# A nanobody interface on an FCD domain-containing protein

The surface covered by the nanobody was largely helical, with charged side chains lying among tyrosines and leucines. It belonged to an FCD domain-containing protein from an unclassified Clostridioides. All structures and effects on binding described here were predicted by computation, and none was measured in a laboratory.

Target sequence: MFQIRSAIEEFCTFLITSQYKETRAVETISKLKYLLDKQKYILLGDKNLNSFAEYDTLFHTTIVSYAQNTEFDKMFNNYMYRIKKISSRFLVT

Starting nanobody: EVQLVESGGGVVQPGGSLRLSCVASRIDTILFDMAWYRQTPGNQRDWLATIEILGSTNYADSVKGRFTVSRDNAKNTVYLQMNSLRPEDTALYYCRDELLGYWGQGTLVTVSS

Residues are numbered sequentially along each chain, not by an antibody scheme. In the starting model, the binder's CDR1 loop met the target's Arg24, Glu27, Lys31 and Tyr34. CDR2 lay against Tyr34, Lys38, Ser51, Glu54 and Tyr55, while CDR3 shared Glu27, Lys31 and Tyr34 with CDR1. Each variant was built on, and compared with, the best design so far, called the baseline.

## CDR3 and the early part of CDR1

The first variant carried isoleucine in place of the binder's Asp28, which formed a salt bridge with the target's Arg24, and arginine in place of Leu100, which packed against the target's Glu27. The pair was predicted to impair binding. No reliable pose emerged, so new contacts could not be read, and neither mutation could be singled out as the cause.

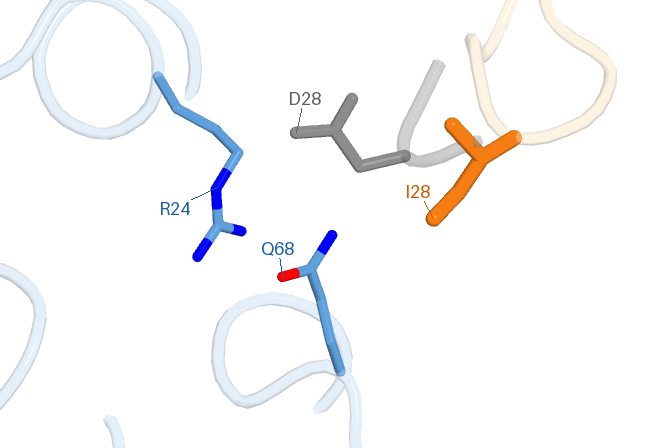
Isoleucine (orange) in place of Asp28 (gray), laid onto the earlier pose, with the target's Arg24 and Gln68 in blue. These views use one predicted model apiece and draw its polar contacts as dashes; some don't hold up in repeat predictions, and the text doesn't count them.

Next came histidine in place of the binder's Tyr102, a hydrogen-bond partner of the target's Glu27. The result was a predicted loss, again with an uncertain pose. Histidine is shorter than tyrosine and may have been unable to reach the carboxylate.

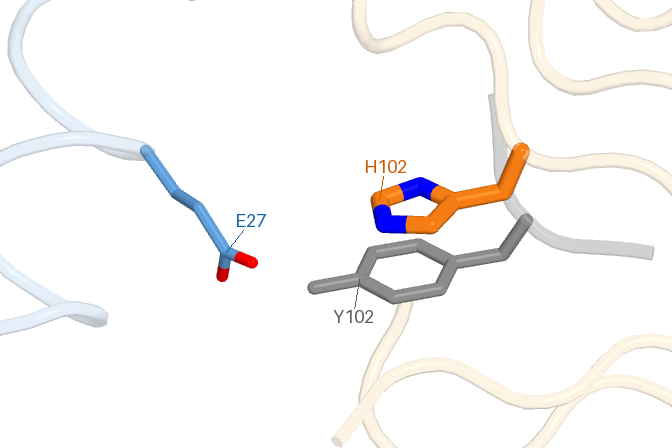
Histidine in place of Tyr102, with the target's Glu27.

Threonine was then tried in place of Leu99, a CDR3 residue resting on the target's Lys31 and Tyr34. This mutation was predicted to improve binding and entered the baseline. Threonine kept both contacts, while the pose shifted so that the binder's Leu31 made a backbone hydrogen bond to Lys31 and Tyr102 packed against Glu27. A shorter side chain may have let the neighboring loops settle closer.

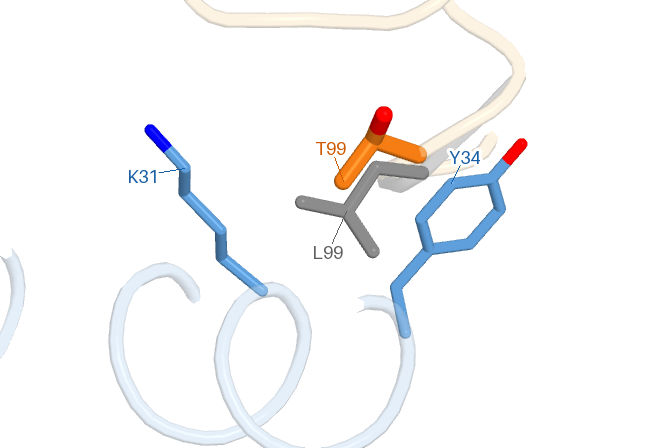
Threonine in place of Leu99, with the target's Lys31 and Tyr34 and the old binder laid onto the new pose.

In this baseline, the binder's Asp28 only grazed the target's Lys84. Tyrosine in its place left predicted binding essentially unchanged and was not kept. The ring packed against the target's Gln68, Thr70 and Asp73, and the binder's Phe32 gained contact with Tyr34 and Leu35. However, the binder's Asp33 lost a salt bridge to Lys38, and the backbone bond to Lys31 passed from Leu31 to Ile30. The gains and losses appeared to cancel.

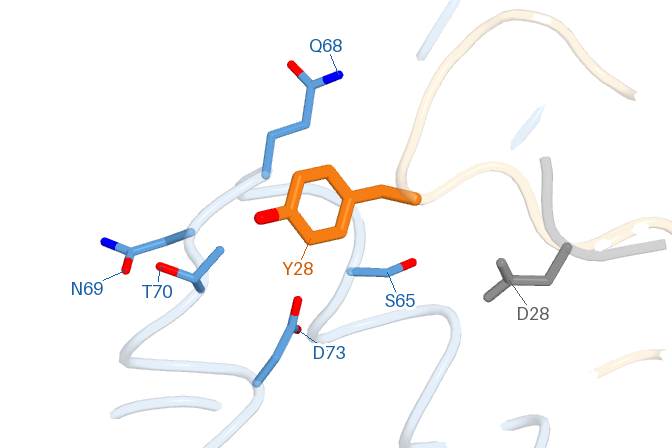
Tyrosine in place of Asp28, with the target's Gln68, Thr70 and Asp73 and the old binder laid onto the new pose.

The next variant combined tyrosine in place of the binder's Thr29, which had no consistent target contact, with valine in place of Thr99, which lay on Lys31 and Tyr34. Together they gave a predicted gain, and both were carried forward. Tyr29 packed against the target's Glu27 and Lys31, and Val99 retained the contacts of threonine. In the shifted pose, the binder's Ile30 took over the backbone bond to Lys31 from Leu31 and reached the target's Tyr79 and Met80. Valine has the shape of threonine without the hydroxyl, which plausibly suited a ring and the hydrocarbon stem of a lysine, but the two mutations could not be credited separately.

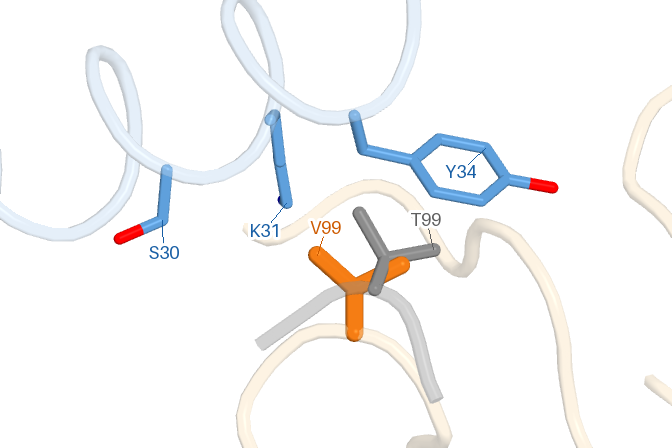
Valine in place of Thr99, with the target's Ser30, Lys31 and Tyr34.

## Binder positions 100 and 32

The binder's Leu100 now packed against the target's Glu27 and Ser30. Lysine in its place was predicted to impair binding severely, and the baseline stood. The pose was too uncertain to interpret. Although a positive charge might seem well matched to Glu27, the nonpolar packing of leucine may have mattered more.

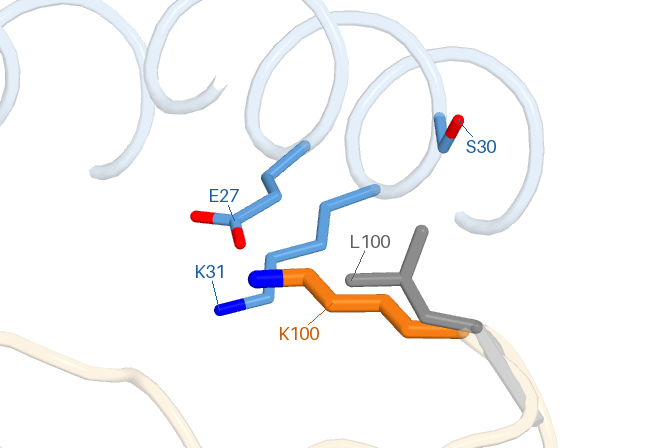
Lysine in place of Leu100, laid onto the earlier pose, with the target's Glu27, Ser30 and Lys31.

Tryptophan was tested in place of Phe32, the CDR1 residue lying on the target's Lys31 and Leu35. Predicted binding was about the same, and phenylalanine stayed. The larger ring kept both partners and extended to Leu58 and Thr62, while the binder's Asn76 lost contact with the target's Ile83. The site evidently had room for more bulk, but the added contact brought no net benefit.

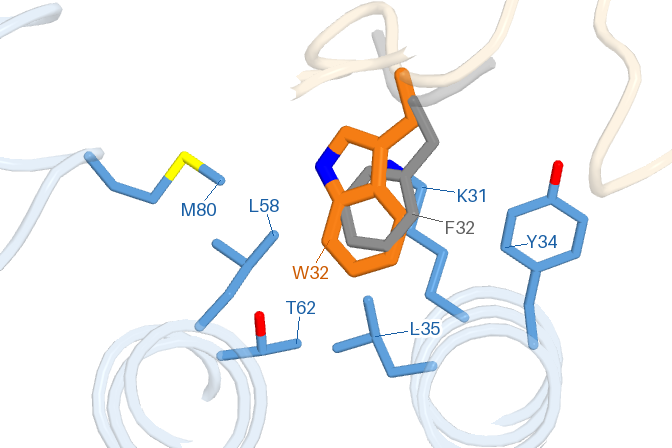
Tryptophan in place of Phe32, with the target's Lys31, Leu35, Leu58 and Thr62.

Another variant had aspartate in place of the same Phe32, on Lys31 and Leu35. A large predicted loss followed. Aspartate formed a salt bridge with Lys31 but no longer touched Leu35, and as the pose moved, the binder's Ile30 lost its bond to Lys31 and its packing on Tyr79 and Met80. An exposed ion pair competes with water and was probably a poor substitute for a ring on a nonpolar patch.

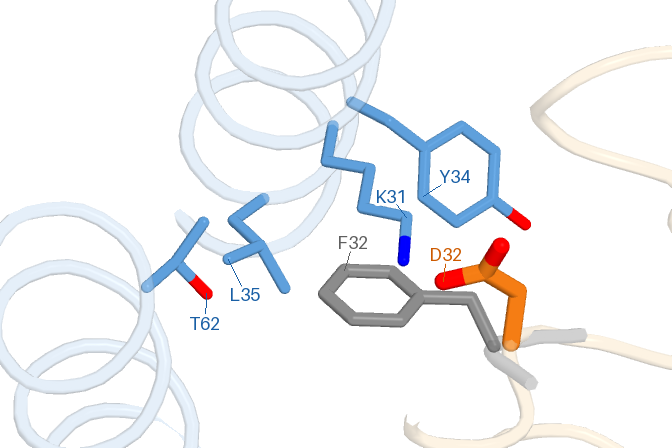
Aspartate in place of Phe32, with the target's Lys31, Tyr34 and Leu35.

Leucine in place of Phe32 was then paired with lysine in place of Leu100, altering the residues that covered Lys31 and Leu35, and Glu27 and Ser30, respectively. The combination was predicted to impair binding and was set aside. Leu32 packed on Lys31 and Tyr34, and Lys100 formed a salt bridge with Glu27. The binder's Ile30 left Tyr79 and Met80, and its backbone bond moved to Glu27. The predicted loss was smaller than with Lys100 alone, so leucine may have eased the rearrangement, though it was never tested by itself.

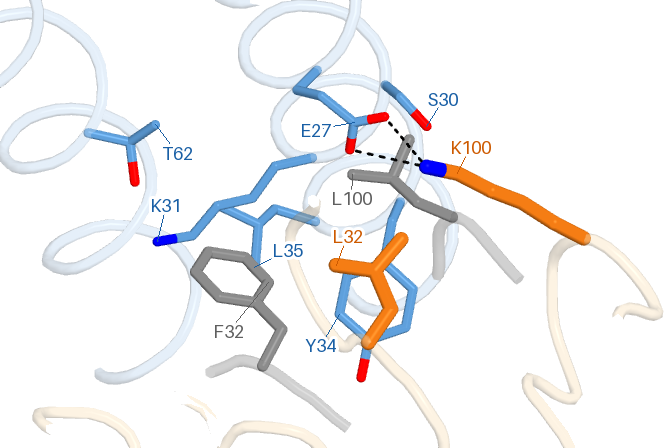
Leucine in place of Phe32 and lysine in place of Leu100, with the target's Glu27, Lys31, Tyr34 and Leu35.

Arginine in place of Leu100, this time as a single mutation, again changed the residue facing Glu27 and Ser30. It produced a large predicted loss. Arginine did form a salt bridge with Glu27, but the binder shifted, and Ile30 gave up its backbone bond to Lys31 and its hold on Tyr79 and Met80. Every variant with a long cation here had fared worse, suggesting that pairing with Glu27 did not repay the disturbance to the surrounding packing.

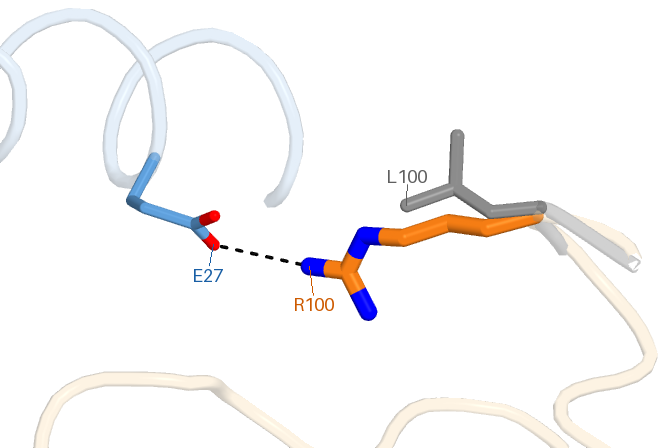
Arginine in place of Leu100, with the target's Glu27 and the old binder laid onto the new pose.

## The loops around the target's Lys31 and Tyr34

The binder's Tyr29 lay against the target's Glu27 and Lys31. With isoleucine in its place, the prediction was for sharply impaired binding. Isoleucine found no lasting partner, and the neighboring Ile30 lost its contacts with Lys31, Tyr79 and Met80. The long aromatic side chain therefore seemed to help position CDR1 in a way that a short branched one could not.

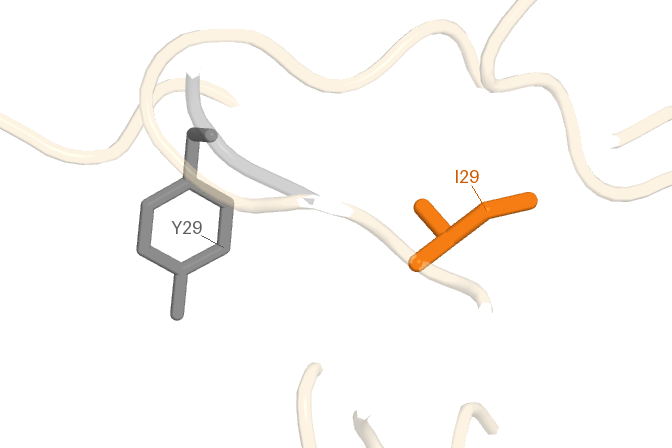
Isoleucine in place of Tyr29, with the old binder laid onto the new pose and no target residue near enough to be drawn.

Serine in place of Phe32 was next combined with tryptophan in place of the binder's Glu52. Phe32 had covered Lys31 and Leu35, while Glu52 had made a salt bridge to Lys38 and a hydrogen bond to Tyr55. This variant was predicted to impair binding greatly. Ser32 only brushed Lys31, Trp52 hardly reached Tyr34, and the shifted binder lost packing on Tyr79 and Met80. Removing both a nonpolar contact and a charge pair probably explained the result, though their shares were unknown.

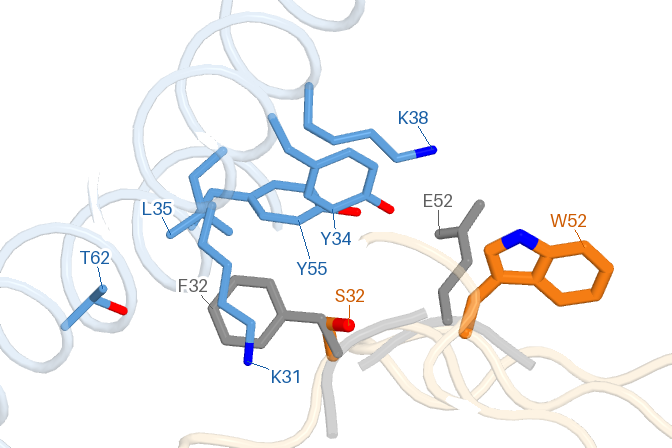
Serine in place of Phe32 and tryptophan in place of Glu52, with the target's Lys31, Tyr34, Leu35, Lys38 and Tyr55.

Phenylalanine in place of the binder's Val99 put a ring where valine met Lys31 and Tyr34. The outcome was a predicted loss. The ring kept both contacts and added Ser30, but the binder's Glu52 lost its hydrogen bond to Tyr55. Together with the earlier comparison of leucine and threonine, this suggested that a compact side chain fitted best.

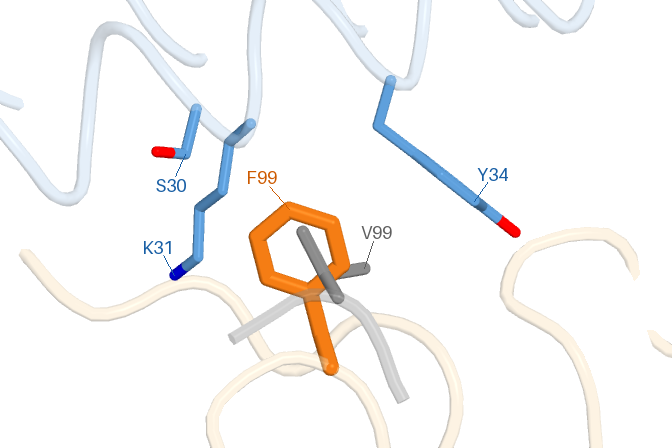
Phenylalanine in place of Val99, with the target's Ser30, Lys31 and Tyr34.

The binder's Ile30 bonded to Lys31 through its backbone and packed on Tyr79 and Met80. Threonine in its place made no appreciable difference to predicted binding and was not adopted. The backbone bond survived, but the packing disappeared, as did contacts from the binder's Asn73 and Asn76 to the target's Tyr79 and Ile83. That outer patch thus seemed dispensable, and its loss in earlier variants was probably a symptom of displacement more than a cause of their predicted losses.

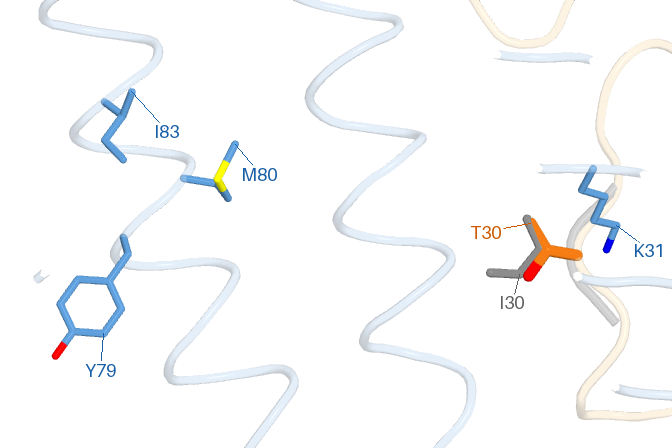
Threonine in place of Ile30, with the target's Lys31, Tyr79, Met80 and Ile83.

## The target's surface from Ser65 to Asp73

In the baseline, the binder's Asp28 was hydrogen-bonded to the target's Gln68. Serine in its place was predicted to improve binding, and this variant became the baseline. Ser28 packed against Ser65 and hydrogen-bonded to Asp73. The pose shifted, bringing the binder's Ile27 onto Gln68 and Leu100 onto Lys31, at the expense of the Glu52 bond to Tyr55 and contacts with Tyr79 and Ile83. A small neutral hydroxyl could presumably approach Asp73 where a carboxylate would have been repelled.

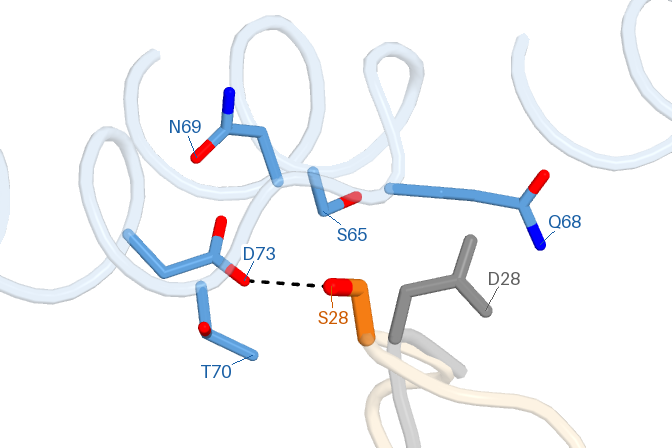
Serine in place of Asp28, with the target's Ser65, Gln68 and Asp73 and the old binder laid onto the new pose.

Arginine was then put in place of Ser28, the partner of Ser65 and Asp73. It brought a predicted loss, so serine remained. Arginine packed on Gln68, hydrogen-bonded to Thr70 and formed a salt bridge with Asp73, yet Ile27 and Leu100 lost their newly acquired contacts. Its length may have held the loop away from the surface.

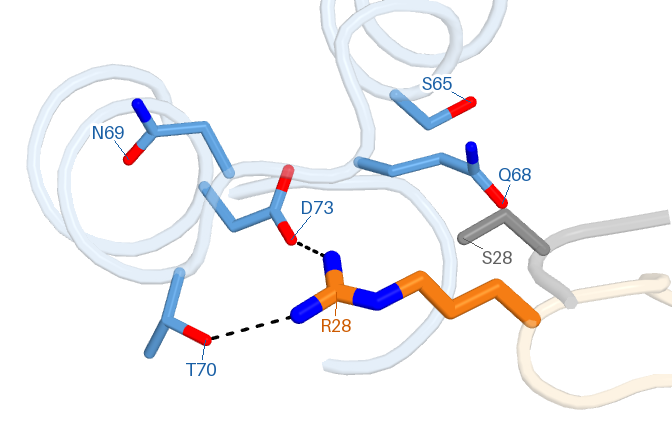
Arginine in place of Ser28, with the target's Gln68, Thr70 and Asp73.

## The interface as a whole

The best design differed from the start by Ser28, Tyr29 and Val99. It showed a large predicted gain in binding over the starting nanobody, and its interface was modelled with confidence.

Final nanobody: EVQLVESGGGVVQPGGSLRLSCVASRISYILFDMAWYRQTPGNQRDWLATIEILGSTNYADSVKGRFTVSRDNAKNTVYLQMNSLRPEDTALYYCRDEVLGYWGQGTLVTVSS

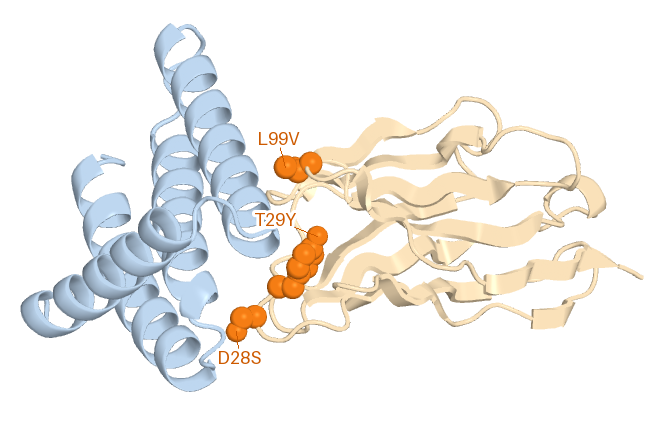
The final complex, with the target in pale blue, the binder in pale orange and the side chains that differ from the start as orange spheres.

The predictions favored a binder that closely covered the target's Glu27, Lys31, Tyr34 and Leu35. This called for an aromatic ring at binder position 32, a compact residue such as valine at 99, leucine at 100, and tyrosine at 102 to bond with Glu27. Tyrosine was also preferred to isoleucine at 29, although it was not among the main contacts in the final pose. Position 30 supplied a backbone bond to Lys31 and accepted either isoleucine or threonine, while 28 was best served by a small hydrogen-bond donor facing Asp73. In CDR2, Glu52 paired with Lys38, Ile53 packed on Leu58, and Leu54 lay on Ser51, Glu54 and Tyr55, but these were not tested individually.

The predictions disfavored bulk at 99, small polar residues at 32, and long cations at 28 or 100. On this charged surface, a new salt bridge repeatedly failed to make up for the close packing it displaced.